Scientist: The target is the protein with UniProt accession A7UA95: ASLSLLSISDLVPDLQFIFFWMSNAIEILYFIQQKSPAYMQTIELMDDKAGSKESLLSATISANEEAMTILEEVIMYTFQQCVYYITKTLYVVLPGLLDCNPFGTEPSSEQCRRAAGVCVCAVCVMPEAVRRVVSVFQTTSDLLQQYQVHSEIQSQMFAYLFFFTNVSLFNQLIDKGPARGWFQRSRVLQIQASVKILLDWAKGAGHNHLAQKFFAKFCSTVTILASPPQQLSQMSWKALCAEHPSLKPVQLHRILTQYQLMAELGPLPIWQPSSEDEAYIYRTVDLLESFENH

The starting minibinder is: SKVRITIEVEGPPEFAELLAEIIRILAEVAGAEEVEVRVEDGRVTITITGLSEEAAKLLLEIIKALAEKYGVKVTYEIEEL

Co-folded model of the target and the binder:
Amino acid sequence: ASLSLLSISDLVPDLQFIFFWMSNAIEILYFIQQKSPAYMQTIELMDDKAGSKESLLSATISANEEAMTILEEVIMYTFQQCVYYITKTLYVVLPGLLDCNPFGTEPSSEQCRRAAGVCVCAVCVMPEAVRRVVSVFQTTSDLLQQYQVHSEIQSQMFAYLFFFTNVSLFNQLIDKGPARGWFQRSRVLQIQASVKILLDWAKGAGHNHLAQKFFAKFCSTVTILASPPQQLSQMSWKALCAEHPSLKPVQLHRILTQYQLMAELGPLPIWQPSSEDEAYIYRTVDLLESFENH
Amino acid sequence: SKVRITIEVEGPPEFAELLAEIIRILAEVAGAEEVEVRVEDGRVTITITGLSEEAAKLLLEIIKALAEKYGVKVTYEIEEL
Repeated sequence: ASLSLLSISDLVPDLQFIFFWMSNAIEILYFIQQKSPAYMQTIELMDDKAGSKESLLSATISANEEAMTILEEVIMYTFQQCVYYITKTLYVVLPGLLDCNPFGTEPSSEQCRRAAGVCVCAVCVMPEAVRRVVSVFQTTSDLLQQYQVHSEIQSQMFAYLFFFTNVSLFNQLIDKGPARGWFQRSRVLQIQASVKILLDWAKGAGHNHLAQKFFAKFCSTVTILASPPQQLSQMSWKALCAEHPSLKPVQLHRILTQYQLMAELGPLPIWQPSSEDEAYIYRTVDLLESFENH
Repeated sequence: SKVRITIEVEGPPEFAELLAEIIRILAEVAGAEEVEVRVEDGRVTITITGLSEEAAKLLLEIIKALAEKYGVKVTYEIEEL
């Protein structure tokens, strides 16, 4: 049997169940937060003839605090479960972005061509590996909208998905890139094109700011690797650090080393680390990123 | 298909009443056609009418989790409409 493809569509029923739970818990939490001050004020205005007012206030405060705590735990649990299922799928499909050719077979559907004058649909021009990744993001977006999940929670979820994508692709490129030929210029240009398709999706979906923030390290890496040799060799180390602040010194050094090798710019180092960074360019413990976010 | 859920909550009155309010809100958000809450002798009974079977199952899972946290006991019956 083929290595089965963990498809996001196979997980939709489970995700629908979890999103329904999460969205309802969020609505109740906001309802309690909205009503609690008014209810407390009503109790404080009550006639306290029997001295029971203080006991009622204390019990109400305690119950509200416990209810909100439980709902926050439910929201966190369901959020974590959604992220778990979605990132399991992403983990399986993301490596394909590094191997695919987005410049490959043209969109050849006669329906797309016969609709001359109508824009070509993204499916017709998108390689399968990229489509699988975009499908995960699109399905997540569709489910969040279907269940009307609060926009702050939607933002947190996509922030994490871009972070996960960033770490996964960066670590694989750094770790496996030399053996897989991913630093060859033609391959880097293909990777850049594939990444652009995902970034265009993020912009169209209203998540450009999240992608810019949480997908920055991989995007910077690809930008450097795709740069023309004349342009890149004339930039100083300090200028590269300023342009690409998401990259640690050891990471930037590794990327530039691979670039110099693949562009055949000779064996002598072109970029001289600043004195501050020189101690850090060999810190291999900092080379790969952690999936744990601080 | 639509269902009617009858939920009985037993436990400390302040937590049972708060849980009942949360259940009423959850049921309304889930699309219930009618929600009735009765309080008798420290026992709270909630009747929810008109939820789909899927919405009812999800609601009951949330209610069970909340009941455990509040230290109250929840029993329920579901009947088809």

Colleague: All the structures and binding outcomes here are predicted rather than measured.

Scientist: Would you expect Phe15→Ile in the binder's first helix and Glu54→Arg in its second to help it engage the target? The starting design, our parent, has no reliable pose, so neither old residue has assignable contacts.

Colleague: No, predicted engagement seems just as poor. The variant also lacks a clear pose, and the parent stays.

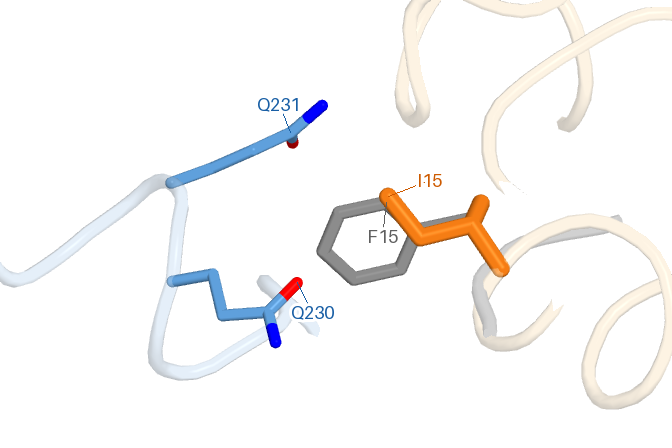
Phe15→Ile is shown near target Gln230 and Gln231, with the old binder overlaid on the new pose, the old side chain gray, the new one orange and target residues blue. The close-ups each come from a single predicted structure, whose polar contacts are dashed; the discussion ignores those that don't recur across predictions.

Scientist: Is a variant with Leu26→Val and Val29→Thr in the first helix, plus Glu61→Ala in the second, predicted to bind more strongly?

Colleague: No, it appears comparably poor, with no dependable placement to interpret. The edits are dropped.

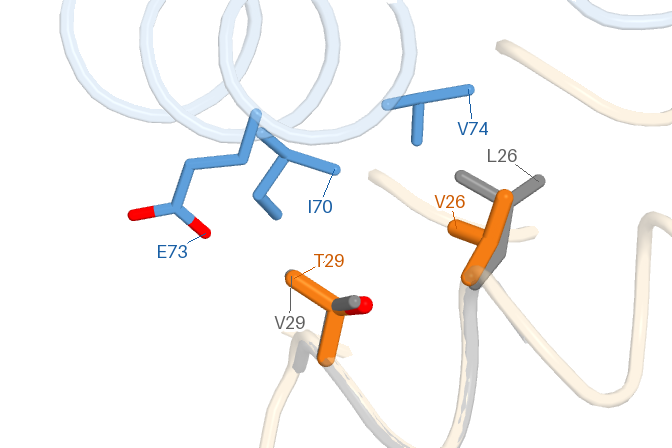
Leu26→Val and Val29→Thr are overlaid on the new pose beside target Ile70, Glu73 and Val74.

Scientist: Is it true that Leu18→Ile alone, in the first helix, binds more poorly than the parent?

Colleague: No, predicted binding is equally poor. Neither settles convincingly on the target, so the parent remains.

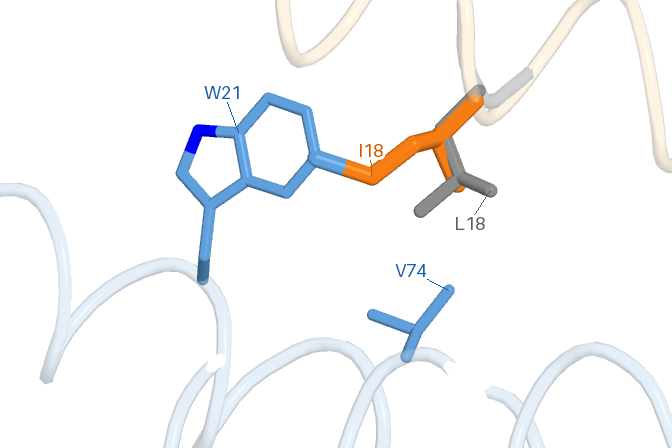
Leu18→Ile is overlaid on the new pose beside target Trp21 and Val74.

Scientist: Is complex formation favoured or disfavoured by Ile25→Trp in the first helix with Glu61→Gln and Ala65→Tyr in the second?

Colleague: Neither, according to the prediction. The pose is still uncertain, and we keep the starting design.

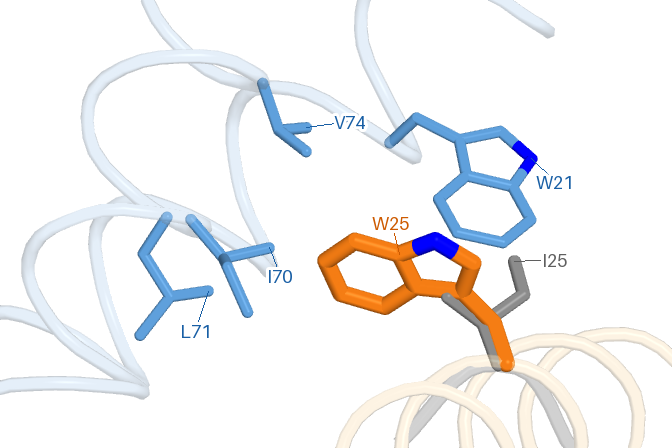
Ile25→Trp is overlaid on the new pose beside target Trp21, Ile70, Leu71 and Val74.

Scientist: Would you expect Glu54→Arg and Leu58→Tyr, both in the second helix and without defined contacts so far, to help engagement?

Colleague: Yes, they should help, and a credible pose is now predicted. Arg54 forms a salt bridge with target Asp14 and lies against target Phe17. Tyr58 meets target Phe17, Trp21, Thr78 and Gln81, hydrogen bonding to Gln81. Reversing the charge plausibly turns repulsion from the aspartate into attraction, while tyrosine suits the aromatic surface. Arg54 did not help alongside Phe15→Ile, though, and neither edit is tested alone, so the credit goes to the pair. This becomes the parent.

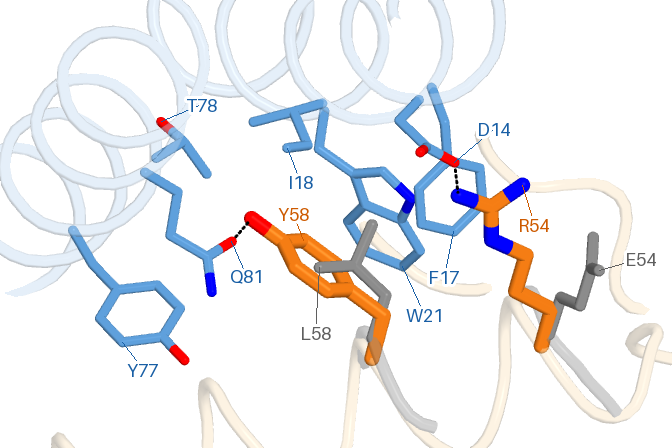
Leu58→Tyr and Glu54→Arg are overlaid on the new pose beside target Asp14, Phe17, Ile18, Trp21, Tyr77, Thr78 and Gln81.

Scientist: In this parent's first helix, Phe15 touches target Ile70, and Ile22 touches target Ala67, Ile70 and Leu71. In its second, Ile62 rests on target Trp21, Val74 and Tyr77. Is the Phe15→Tyr, Ile22→Met, Ile62→Phe variant predicted to bind more strongly?

Colleague: No, it is predicted to bind more weakly, and its placement becomes unreliable. Longer or bulkier side chains may not fit where the isoleucines sit, but no single edit can be blamed. The parent stays.

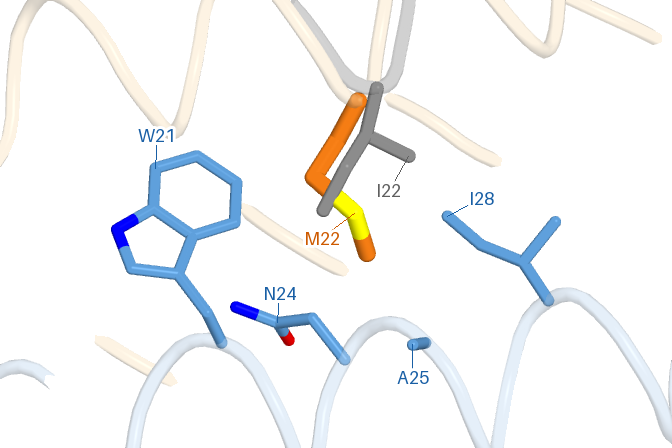
Ile22→Met is overlaid on the new pose beside target Trp21, Asn24, Ala25 and Ile28.

Scientist: Take Ile22→Val alone, at that same patch of target Ala67, Ile70 and Leu71. Does it bind more poorly than the parent?

Colleague: Yes, predicted binding is weaker, with no trustworthy pose. Valine is one carbon smaller, so this parent may depend on the nonpolar packing that carbon supplies. We keep Ile22.

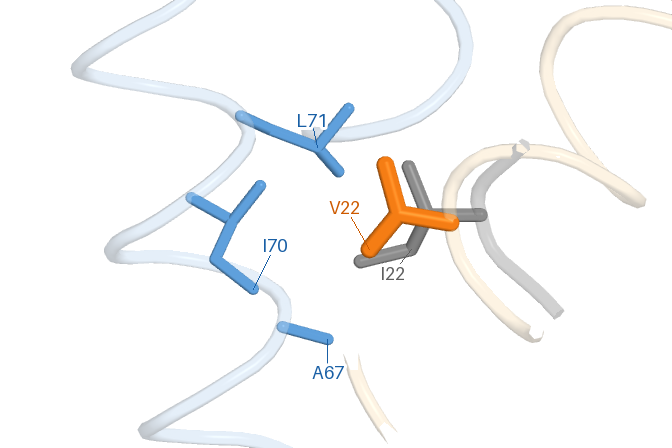
Ile22→Val is shown with target Ala67, Ile70 and Leu71.

Scientist: Is complex formation favoured or disfavoured by Leu18→Ile, Ile25→Trp and Leu59→Phe? Leu18 lies against target Glu66, Ala67 and Ile70, Ile25 against target Ile28, and Leu59, in the second helix, against target Trp21.

Colleague: It is predicted to be disfavoured, so the parent stands. Phenylalanine might crowd target Trp21, but without a reliable pose the cause is unresolved.

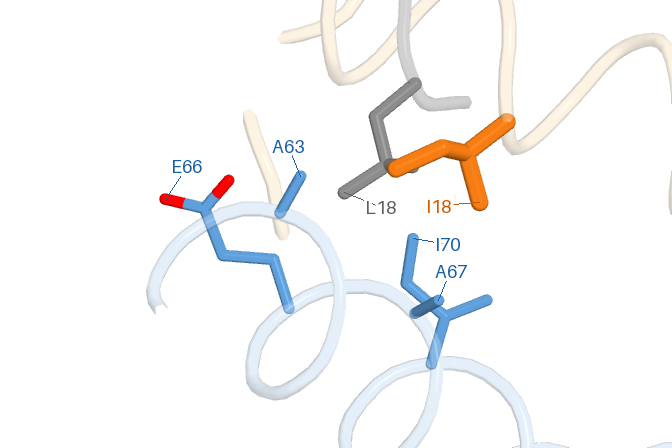
Leu18→Ile is shown with target Ala63, Glu66, Ala67 and Ile70.

Scientist: Would you expect Ile25→Trp, Val29→Glu and Ala55→Met to help? Ile25 contacts target Ile28 and Val29 contacts target Asn24, while Ala55, in the second helix, only grazes target Phe17 and Trp21.

Colleague: Yes, the predicted gain is large, and this becomes the parent. Trp25 spans target Ile28 and Ile32, and Glu29 touches target Ile28. Met55 nestles against target Phe17, Phe20 and Trp21, with a backbone hydrogen bond to that tryptophan. Binder Leu26 gains contact with target Trp21 and Asn24, including a backbone hydrogen bond to Asn24. Meanwhile, binder Tyr58 loses target Trp21 and Thr78, and binder Leu66 loses target Glu73.

Flexible methionine probably fills space among the aromatic rings that alanine leaves empty, and tryptophan covers more nonpolar surface. Their shares cannot be separated, and Trp25 brought no gain in its earlier combinations.

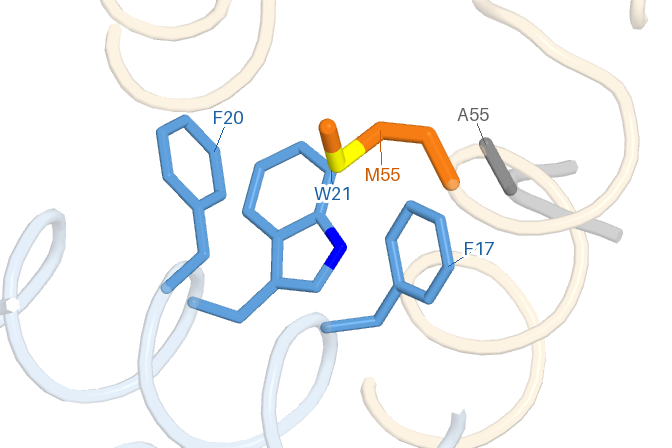
Ala55→Met is shown with target Phe17, Phe20 and Trp21.

Scientist: Is the Leu18→Ile, Leu19→Ile, Ala65→Tyr variant predicted to bind more strongly? Leu18 still meets target Glu66, Ala67 and Ile70, neighbouring Leu19 just brushes target Ile70, and Ala65 touches target Tyr77.

Colleague: No, it appears to bind more weakly in the prediction, and the parent stays. Both isoleucines keep the leucines' contacts. Tyr65 lies against target Glu73 and Tyr77 and hydrogen bonds to Glu73, but binder Phe15 loses target Ile70. Isoleucine branches close to the backbone and suits helices less well than leucine, so the adjacent pair may unsettle the first helix.

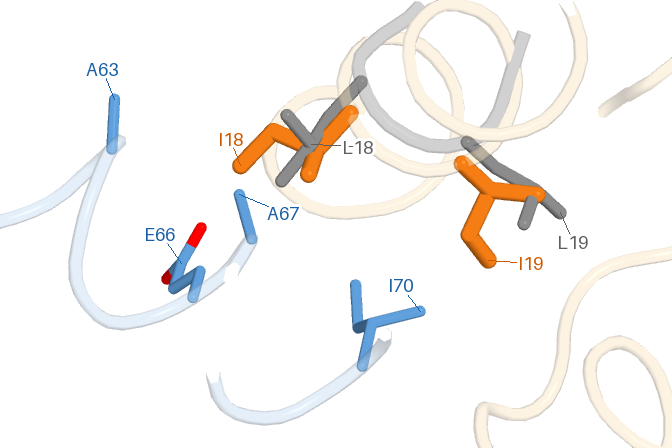
Leu18→Ile and Leu19→Ile are shown with target Ala63, Glu66, Ala67 and Ile70.

Scientist: Is it true that combining Glu21→Leu, Ile22→Val and Ala65→Tyr gives poorer binding than the parent? Glu21, in the first helix, has no consistent target contact. Ile22 sits on target Ala67, Ile70 and Leu71, and Ala65 on target Tyr77.

Colleague: No, it is predicted to bind more strongly, and all three edits carry forward. Leu21 makes no lasting contact, Val22 keeps isoleucine's partners, and Tyr65 again meets target Tyr77 and Glu73, with its hydrogen bond to the glutamate. Binder Trp25 gains target Ala67, while binder Leu26 loses its packing against target Asn24.

The tyrosine is a plausible contributor, though it is not isolated here. Valine hurt an earlier parent, so the remodelled interface may tolerate it better, or the accompanying edits may offset its cost.

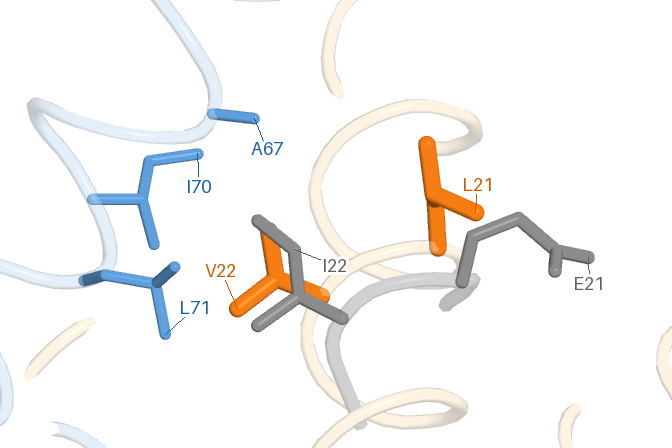
Ile22→Val and Glu21→Leu are shown with target Ala67, Ile70 and Leu71.

Scientist: Is complex formation favoured or disfavoured by Tyr65→Val alone, replacing that partner of target Glu73 and Tyr77?

Colleague: Disfavoured, as modelled, so Tyr65 stays. Valine still touches target Tyr77 but loses both packing and hydrogen bonding with Glu73. Binder Phe15 also loses target Ile70, although binder Leu18 gains target Ala63 and binder Leu21 gains target Thr42 and Leu45. This suggests that tyrosine's reach and hydroxyl matter here, even though they do not guarantee a gain in every combination.

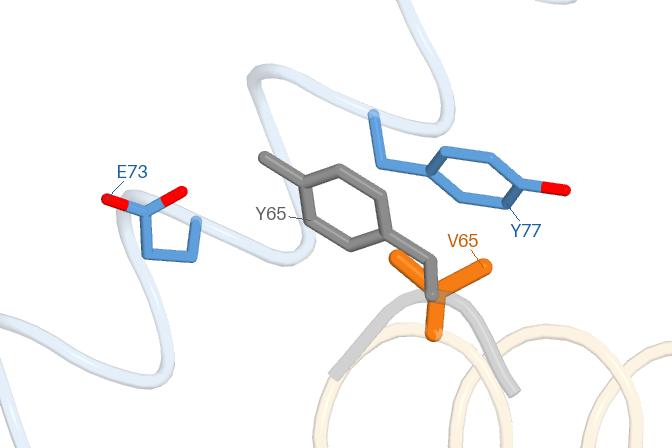
Tyr65→Val is shown with target Glu73 and Tyr77.

Scientist: Would you expect Phe15→Val, Leu18→Ile and Leu81→Lys to help? Phe15 touches target Ile70, Leu18 touches target Glu66, Ala67 and Ile70, and Leu81, in the binder's terminal loop, has no regular partner on the target.

Colleague: No, predicted engagement seems about the same, and the parent is kept. Neither Val15 nor Lys81 holds a target contact. Ile18 adds target Ala63 to leucine's partners, and binder Leu19 now rests on target Ile70, perhaps making up for the missing phenyl ring.

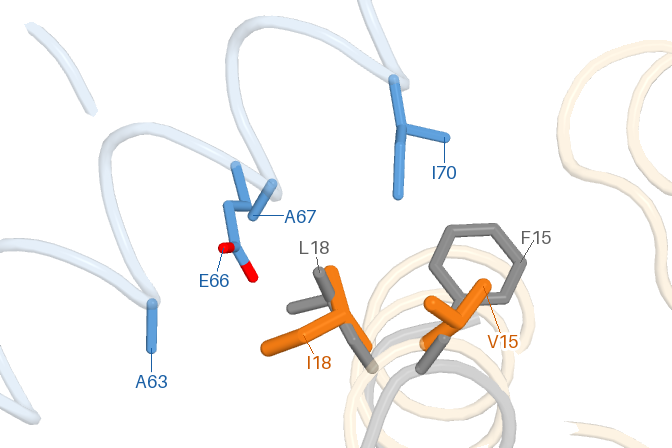
Leu18→Ile and Phe15→Val are shown with target Ala63, Glu66, Ala67 and Ile70.

Scientist: Is the Val22→Phe, Ile62→Trp variant predicted to bind more strongly? Val22 contacts target Ala67, Ile70 and Leu71, and Ile62 contacts target Trp21, Val74, Tyr77 and Thr78.

Colleague: No, predicted binding is far weaker, and no convincing pose remains. Large rings probably overfill one or both of these snug sites. Neither edit is kept.

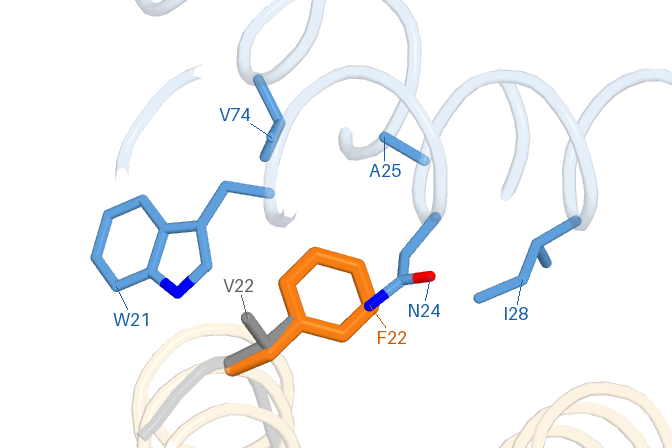
Val22→Phe is overlaid on the new pose beside target Trp21, Asn24, Ala25, Ile28 and Val74.

Scientist: Which design comes out best overall?

Colleague: The current parent, which has a confidently modelled interface and is predicted to bind far better than the start. It carries Glu21→Leu, Ile22→Val, Ile25→Trp, Val29→Glu, Glu54→Arg, Ala55→Met, Leu58→Tyr and Ala65→Tyr.

Its sequence is: SKVRITIEVEGPPEFAELLALVIRWLAEEAGAEEVEVRVEDGRVTITITGLSERMAKYLLEIIKYLAEKYGVKVTYEIEEL

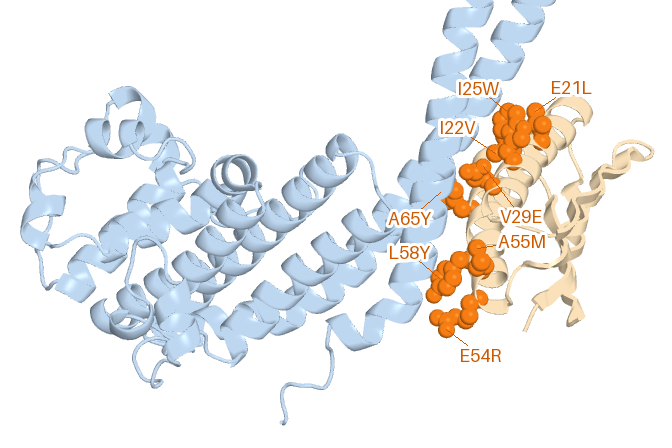
The whole complex shows the target in pale blue and the binder in pale orange, with side chains that differ from the start as orange spheres.

Scientist: What does this target want from a binder?

Colleague: The predictions favour two helices covering its nonpolar helical surface, with polar partners for its acidic residues. Around target Phe17, Phe20 and Trp21, they favour hydrophobic side chains such as binder Met55, Leu26 and Leu59. Binder Trp25 offers a broad ring to target Ile28 and Ile32, while aliphatic residues at binder positions 18, 22 and 62 cover target Ala67, Ile70, Leu71 and Val74.

Target Asp14 takes a salt bridge from binder Arg54 and, in the final model, a hydrogen bond from binder Tyr58. Target Glu73 has a similar pairing with binder Lys69 and Tyr65.

The predictions argue against putting large aromatics at binder positions 22 and 62 together, or shortening Tyr65 to valine, and trimming position 22 seems to depend on context. Most edits come in groups, so the support is firmer for these combinations than for any one side chain.